Student: The target is the B12-binding domain of dimethylamine corrinoid protein 1 from Methanosarcina acetivorans.

Target sequence: MGVIVNGTVEGDVHDIGKSIVSTMLQSAGFEVHDIGRDVPIKNFVEKAKEVNADMIGLSALMTTTLPGQRDVIELLKEEGLRENVKVMIGGAPATQAWADKIGADCYAENASEAVAKAKELLA

Starting nanobody: QLQLVESGGGLVQAGGSMRLSCAASGSVRDYFYGWHRQAPGKQRELVAAIEGGETYYDDSVKGRFTISRDNTKNTVYLQMNSLKVEDTAVYYCARIDNEDHKLTFYWGQGTQVTVSS

Folding the sequences together gives this model.
């Protein structure tokens, strides 16, 4: 099915949106590693390596924490891992335009869309 | 071993109200609790959730349903107002534990809600 690391980026303490996405992904048959909220940038990459993740999900619920989504993508590039993992972003201030700008693989507006996008990208 | 027991379902006329209860055998504080529903021939869908001080509602129930909890009774509630025939479903209480970054689901048995016109 697929292995997904999911969390809310550093500096952002919002939890319920990330938890809903994790719940729906697991119900759909994905192996979900929910690493919580306020997650240091490096911990996303470290966990993805640890579990051989196919996808990283990144939630940011404040405009001030949106750059954390870019920072994860940049760290993946620095470690030579960017092409090995899909990156999905979400959260109220995130947009498709922001996803395109930072080089994410997809943007999900809500949890149902997150499941659909994960199935499409990891098919 | 966590146990969840739903109650409060039954038959109600359209426009009416009903409150569902989910009694937990342990603390409900700070845990993710969700109410899901499954209508005949449809997939189970999340309609409301509560975690910490945050709540979520599906667009189809927003403004009509309210999720809440009573930490002293270890109970999570779903207040359903302005009920519609399309709200007819089996309603399930669910809790999600995240232990060592792995999700564990706990489901109740479900309670039937039938809304008649």

Tutor: Every structure and every effect on binding here is computed, not measured.

Student: Numbering each chain sequentially, the first mutant is H101Y. His101, in the binder's CDR3, rests against the target's Asp34 and Ile35. What happens?

Tutor: The swap is predicted to be tolerated, without gain, so the start remains the running best. Tyr101 keeps those contacts, reaches target Lys47 and forms a backbone-to-backbone hydrogen bond with Asp34, apparently to little net effect.

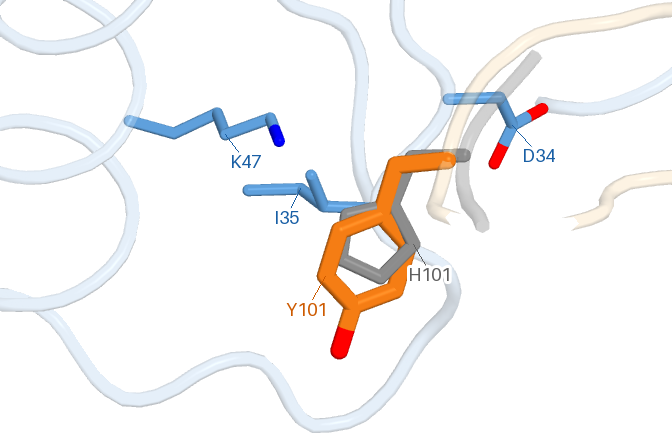
H101Y beside target Asp34, Ile35 and Lys47, with the old side chain gray, the new one orange and target residues blue. Each close-up shows one of several predicted models, with close polar atoms joined by dashes; the text goes by what most predictions agree on, which may be fewer bonds.

Student: Phe32 in CDR1 lies against the target's helical Ile16, Ser19 and Ile20. What about F32V?

Tutor: Computed binding goes down. The mutant has no reliable modelled pose, so I can only infer that valine is too short to reach the helix.

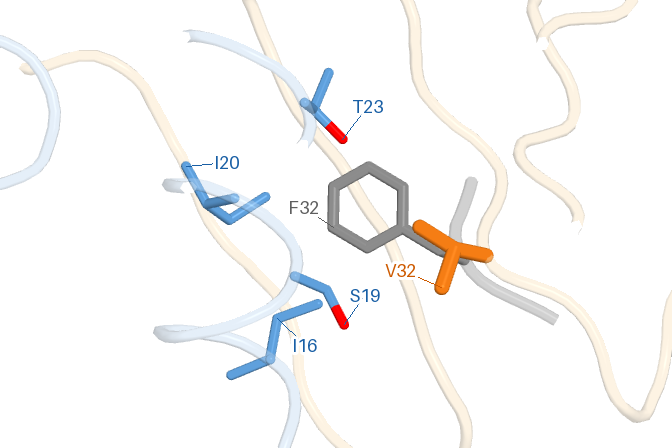
F32V with target Ile16, Ser19, Ile20 and Thr23.

Student: Asn98 in CDR3 hydrogen-bonds to the backbone and side chain of target Asp34. How does N98D fare?

Tutor: It is predicted to be severely damaging, and the binder's placement becomes uncertain. Aspartate probably fails because it replaces a hydrogen-bond donor with a negative charge beside another.

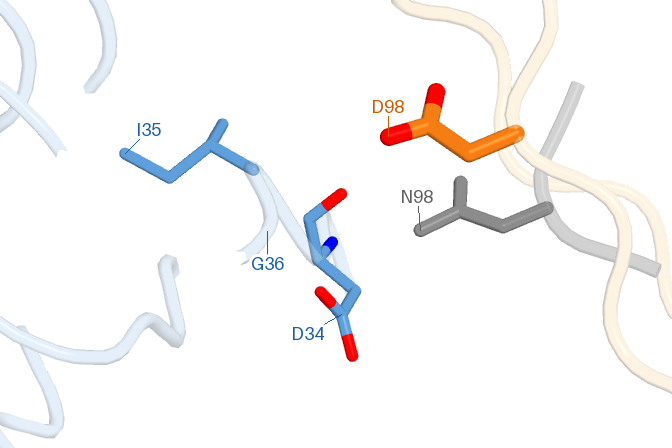
N98D with target Asp34, Ile35 and Gly36.

Student: And F32L, replacing the ring that meets target Ile16, Ser19 and Ile20?

Tutor: Predicted binding is much stronger, and this becomes the running best. Leu32 only grazes target Ile16, Ser19 and Thr23. Binder His101 gains contact with target His33, while binder Ile96 and Leu103 lose target Thr23 and Val32, respectively. These contacts don't explain so large a gain. Perhaps leucine lets the binder settle better than phenylalanine does, with reach that valine lacks.

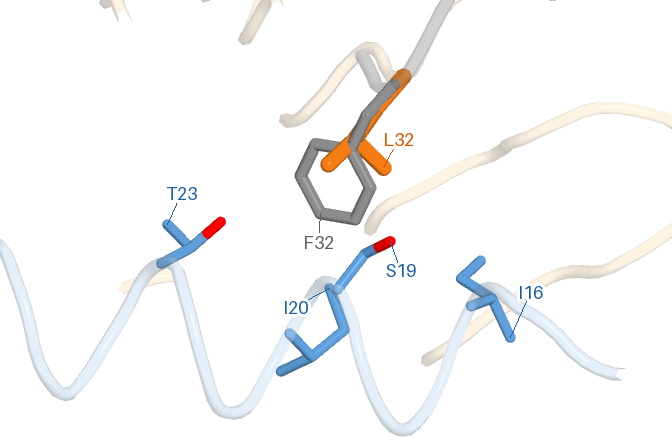
F32L with target Ile16, Ser19, Ile20 and Thr23.

Student: Glu51 in CDR2 touches target Ile16 and hydrogen-bonds to Ser19, but sits near the similarly negative Asp15. What does E51H do?

Tutor: Computed binding holds about level, so Glu51 stays. Histidine keeps the Ile16 contact and hydrogen-bonds to Asp15 instead of Ser19, which may be an even trade.

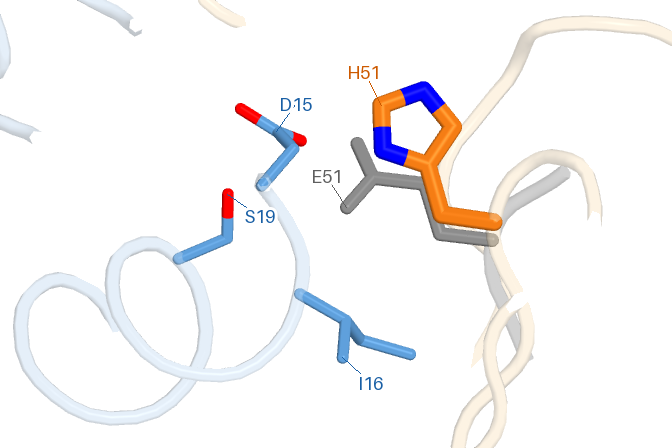
E51H with target Asp15, Ile16 and Ser19.

Student: Binder His101 now touches target His33, Asp34, Ile35 and Lys47, hydrogen-bonding to Lys47 and the Asp34 backbone. What about H101Y in this setting?

Tutor: Here it is expected to reduce affinity. Tyrosine keeps the same neighbours but loses those hydrogen bonds. With Leu32 present, histidine seems better engaged, leaving more to lose.

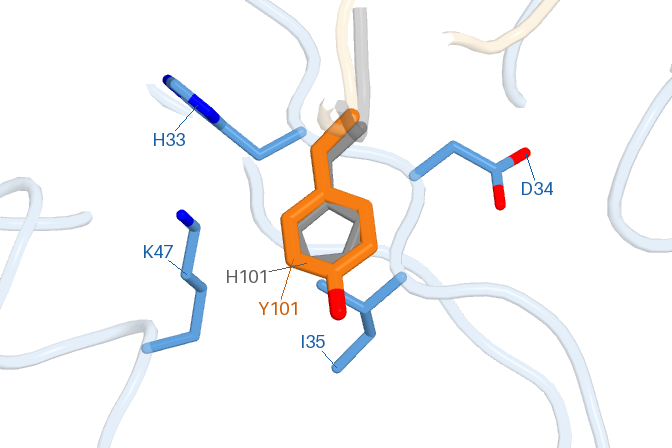
H101Y with target His33, Asp34, Ile35 and Lys47.

Student: Lys102 in CDR3 makes no consistent contact with the target. What comes of K102R?

Tutor: It is expected to enhance affinity and joins Leu32 in the running best. Arg102 hydrogen-bonds to the backbone of target Val32 and leans on His33. Its broad guanidinium group probably grips this strand well enough to outweigh losses elsewhere: binder Glu51's bond to target Ser19, and binder Phe105's contact with target Gln26.

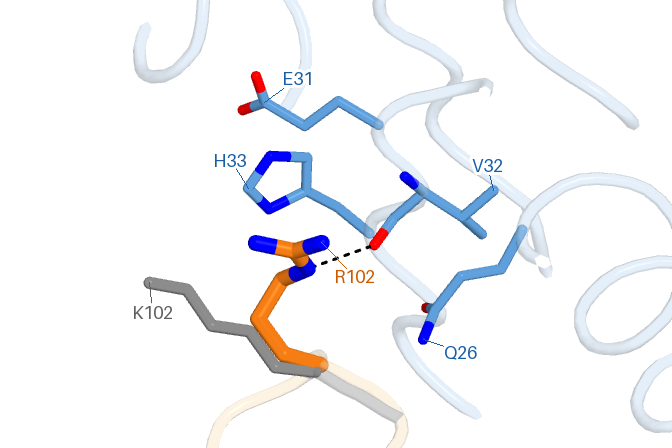
K102R with target Gln26, Glu31, Val32 and His33.

Student: Binder Glu51 now touches target Asp15 and Ile16, with the like charges still close. Does E51R change anything?

Tutor: It is predicted to be harmless but no better, so it isn't kept. Arg51 forms a salt bridge with Asp15 and gives up Ile16. Together with the histidine mutant, this suggests that relieving the repulsion brings little net benefit.

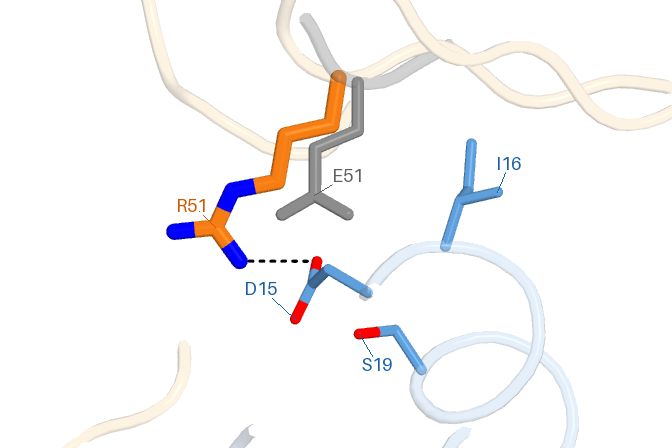
E51R with target Asp15, Ile16 and Ser19.

Student: What about R102G, where the binder's arginine meets target Val32 and His33?

Tutor: Computed binding goes down sharply. Gly102 merely brushes target Gln26 and Val32. Binder Glu51 and Phe105 recover their lost contacts, but Asn98 and His101 lose hydrogen bonds to target Asp34. Glycine likely both removes an anchor and loosens the loop.

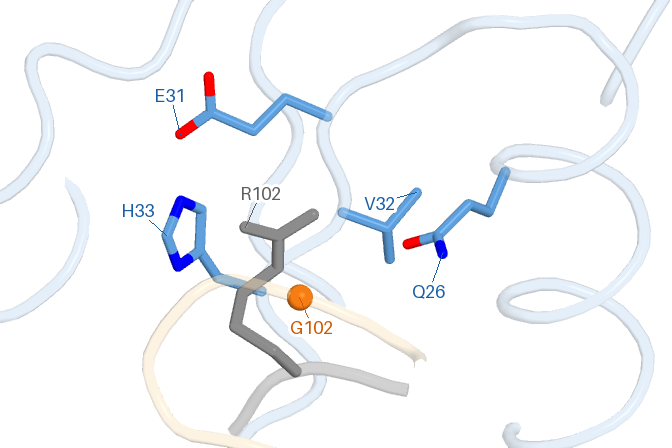
R102G with target Gln26, Glu31, Val32 and His33.

Student: And N98R, replacing the binder asparagine that hydrogen-bonds to target Asp34?

Tutor: Predicted binding is weaker. Arg98 keeps the bond to Asp34's backbone and forms a salt bridge with its side chain, but approaches the target's positive Lys18. That repulsion, or the bulk, may be the cost. A small neutral amide seems to suit this spot better than either charge.

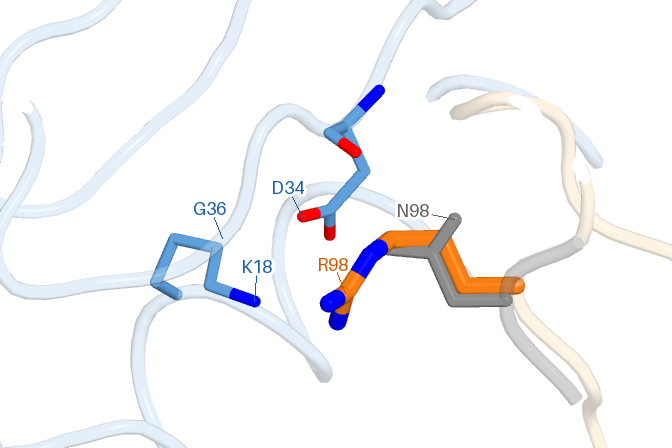
N98R with target Lys18, Asp34 and Gly36.

Student: Tyr33 in the binder's CDR1 has no stable target contact. How does Y33M do?

Tutor: It is predicted to be advantageous, and the running best now carries it with Leu32 and Arg102. Met33 makes no lasting contact either, but binder Leu32 settles against target Ser19, binder Glu51 hydrogen-bonds to that serine again, and binder Ile96 regains target Thr23. The effect is presumably indirect, through the seating of nearby residues.

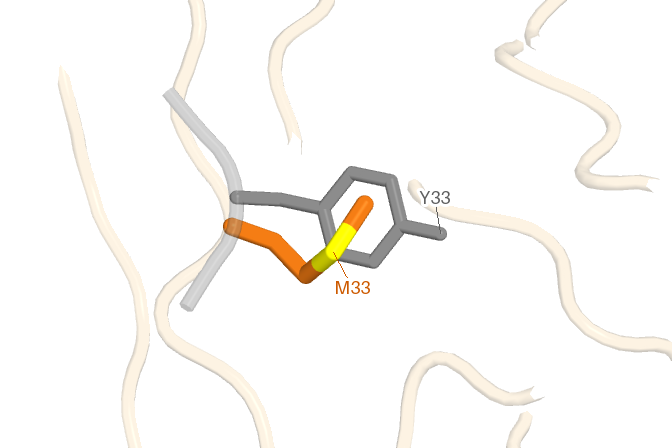
Y33M, with no target residue close enough to draw.

Student: Thr55 in CDR2 just skims target Ile16. What does T55I do?

Tutor: Predicted binding is essentially unchanged, so threonine stays. Isoleucine also only skims Ile16, probably too lightly for its hydrophobicity to matter.

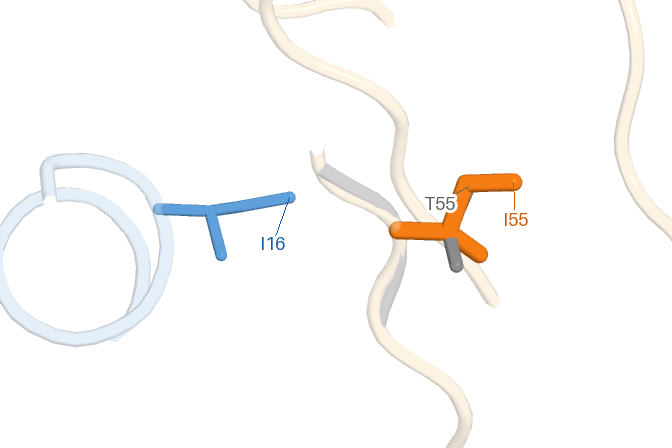
T55I with target Ile16.

Student: Binder His101 still contacts target His33, Asp34 and Ile35 and hydrogen-bonds to Lys47. What about H101L?

Tutor: That is predicted to be very harmful. Leucine keeps the backbone bond to Asp34 and touches Ile35 and Lys47, but loses the Lys47 hydrogen bond and the packing against His33 and Asp34. Binder Leu32 also parts from target Ile16. Given the tyrosine results too, a compact polar ring appears to fit best.

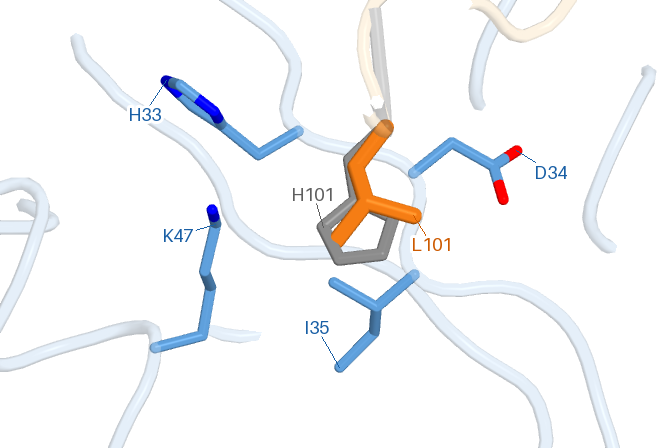
H101L with target His33, Asp34, Ile35 and Lys47.

Student: Leu103 in CDR3 nestles against the target helix at Ser22, Thr23 and Gln26, its backbone hydrogen-bonded to Gln26. How does L103W fare?

Tutor: It is expected to reduce affinity greatly. Tryptophan keeps that bond and spreads over target Ser19, Ser22, Thr23 and Asp34. Binder Asn98 loses its bond to the Asp34 side chain, while binder His101 stops packing there and bonds differently to the backbone. The large ring probably crowds this network.

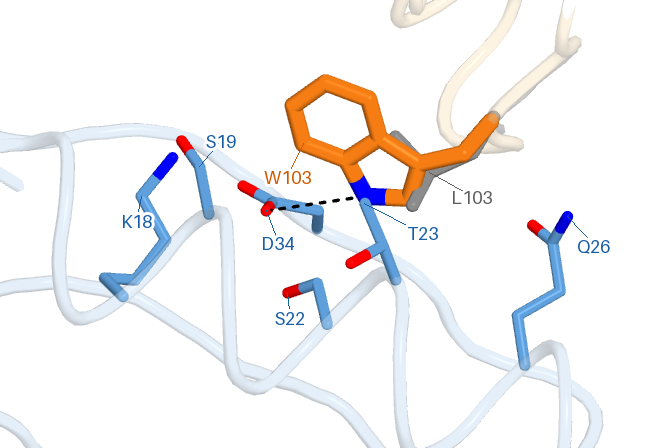
L103W with target Ser19, Ser22, Thr23, Gln26 and Asp34.

Student: Phe105 in CDR3 rests on target Thr23. What happens with F105S?

Tutor: Computed binding goes down. Serine makes no persistent contact, and binder Leu46, Tyr56 and Leu103 lose touch with target Met24, Ile16 and Thr23, respectively. The ring may help seat the binder along the whole helix.

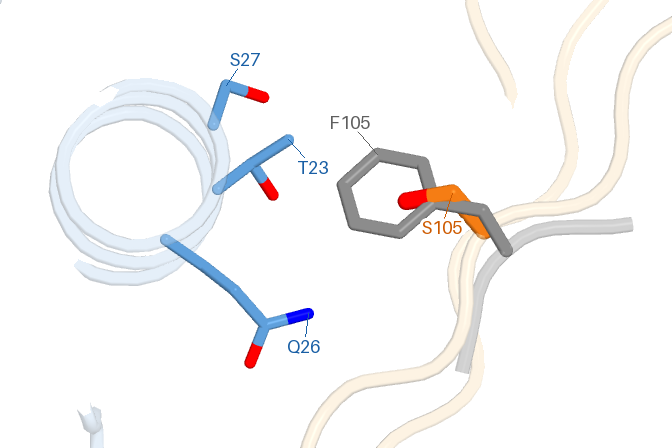
F105S with target Thr23, Gln26 and Ser27.

Student: And T55V, at the binder threonine that grazes target Ile16?

Tutor: It is predicted to be tolerated, leaving the running best as it is. Valine makes the same faint contact, again suggesting a peripheral position.

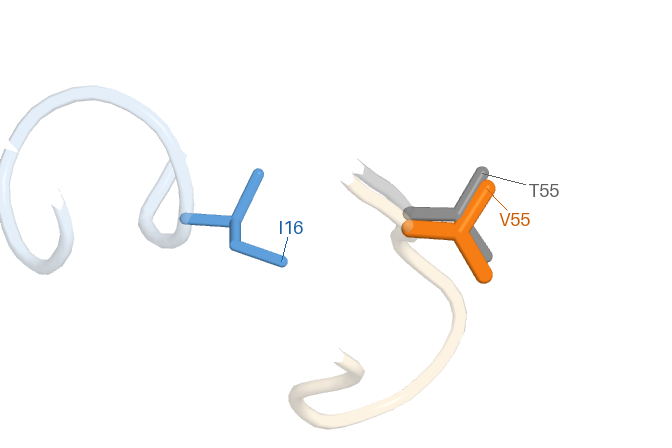
T55V with target Ile16.

Student: Which design is best overall?

Tutor: The one carrying F32L, Y33M and K102R. Its predicted binding is far stronger than the start's, and its interface is modelled with confidence.

Its sequence: QLQLVESGGGLVQAGGSMRLSCAASGSVRDYLMGWHRQAPGKQRELVAAIEGGETYYDDSVKGRFTISRDNTKNTVYLQMNSLKVEDTAVYYCARIDNEDHRLTFYWGQGTQVTVSS

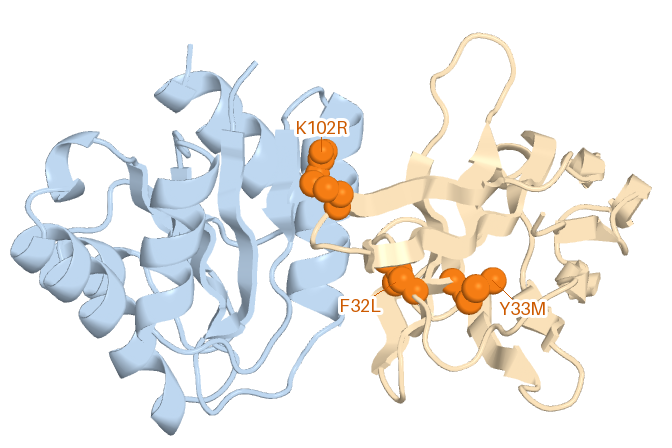
The final complex, with the target pale blue, the binder pale orange and the side chains changed by F32L, Y33M and K102R as orange spheres.

Student: So what does this target want from a binder?

Tutor: The predictions favor well-sized hydrophobic side chains along the target helix from Ile16 to Gln26: leucine at binder positions 32 and 103 and phenylalanine at 105, with methionine at 33 apparently helping indirectly. Binder Leu46, Glu54, Tyr56 and Ile96 also contact this helix, though no swap tests them.

Around the target's Val32 to Ile35, they favor precise hydrogen bonding from CDR3: the neutral amide of Asn98, the small polar ring of His101, which also reaches target Lys47, and the guanidinium of Arg102.

On the binder, they argue against charge at 98, leucine or tyrosine at 101, tryptophan's bulk at 103, and side chains as small as valine at 32, glycine at 102 or serine at 105. The swaps at 51 and 55 make little computed difference, even when they add a salt bridge.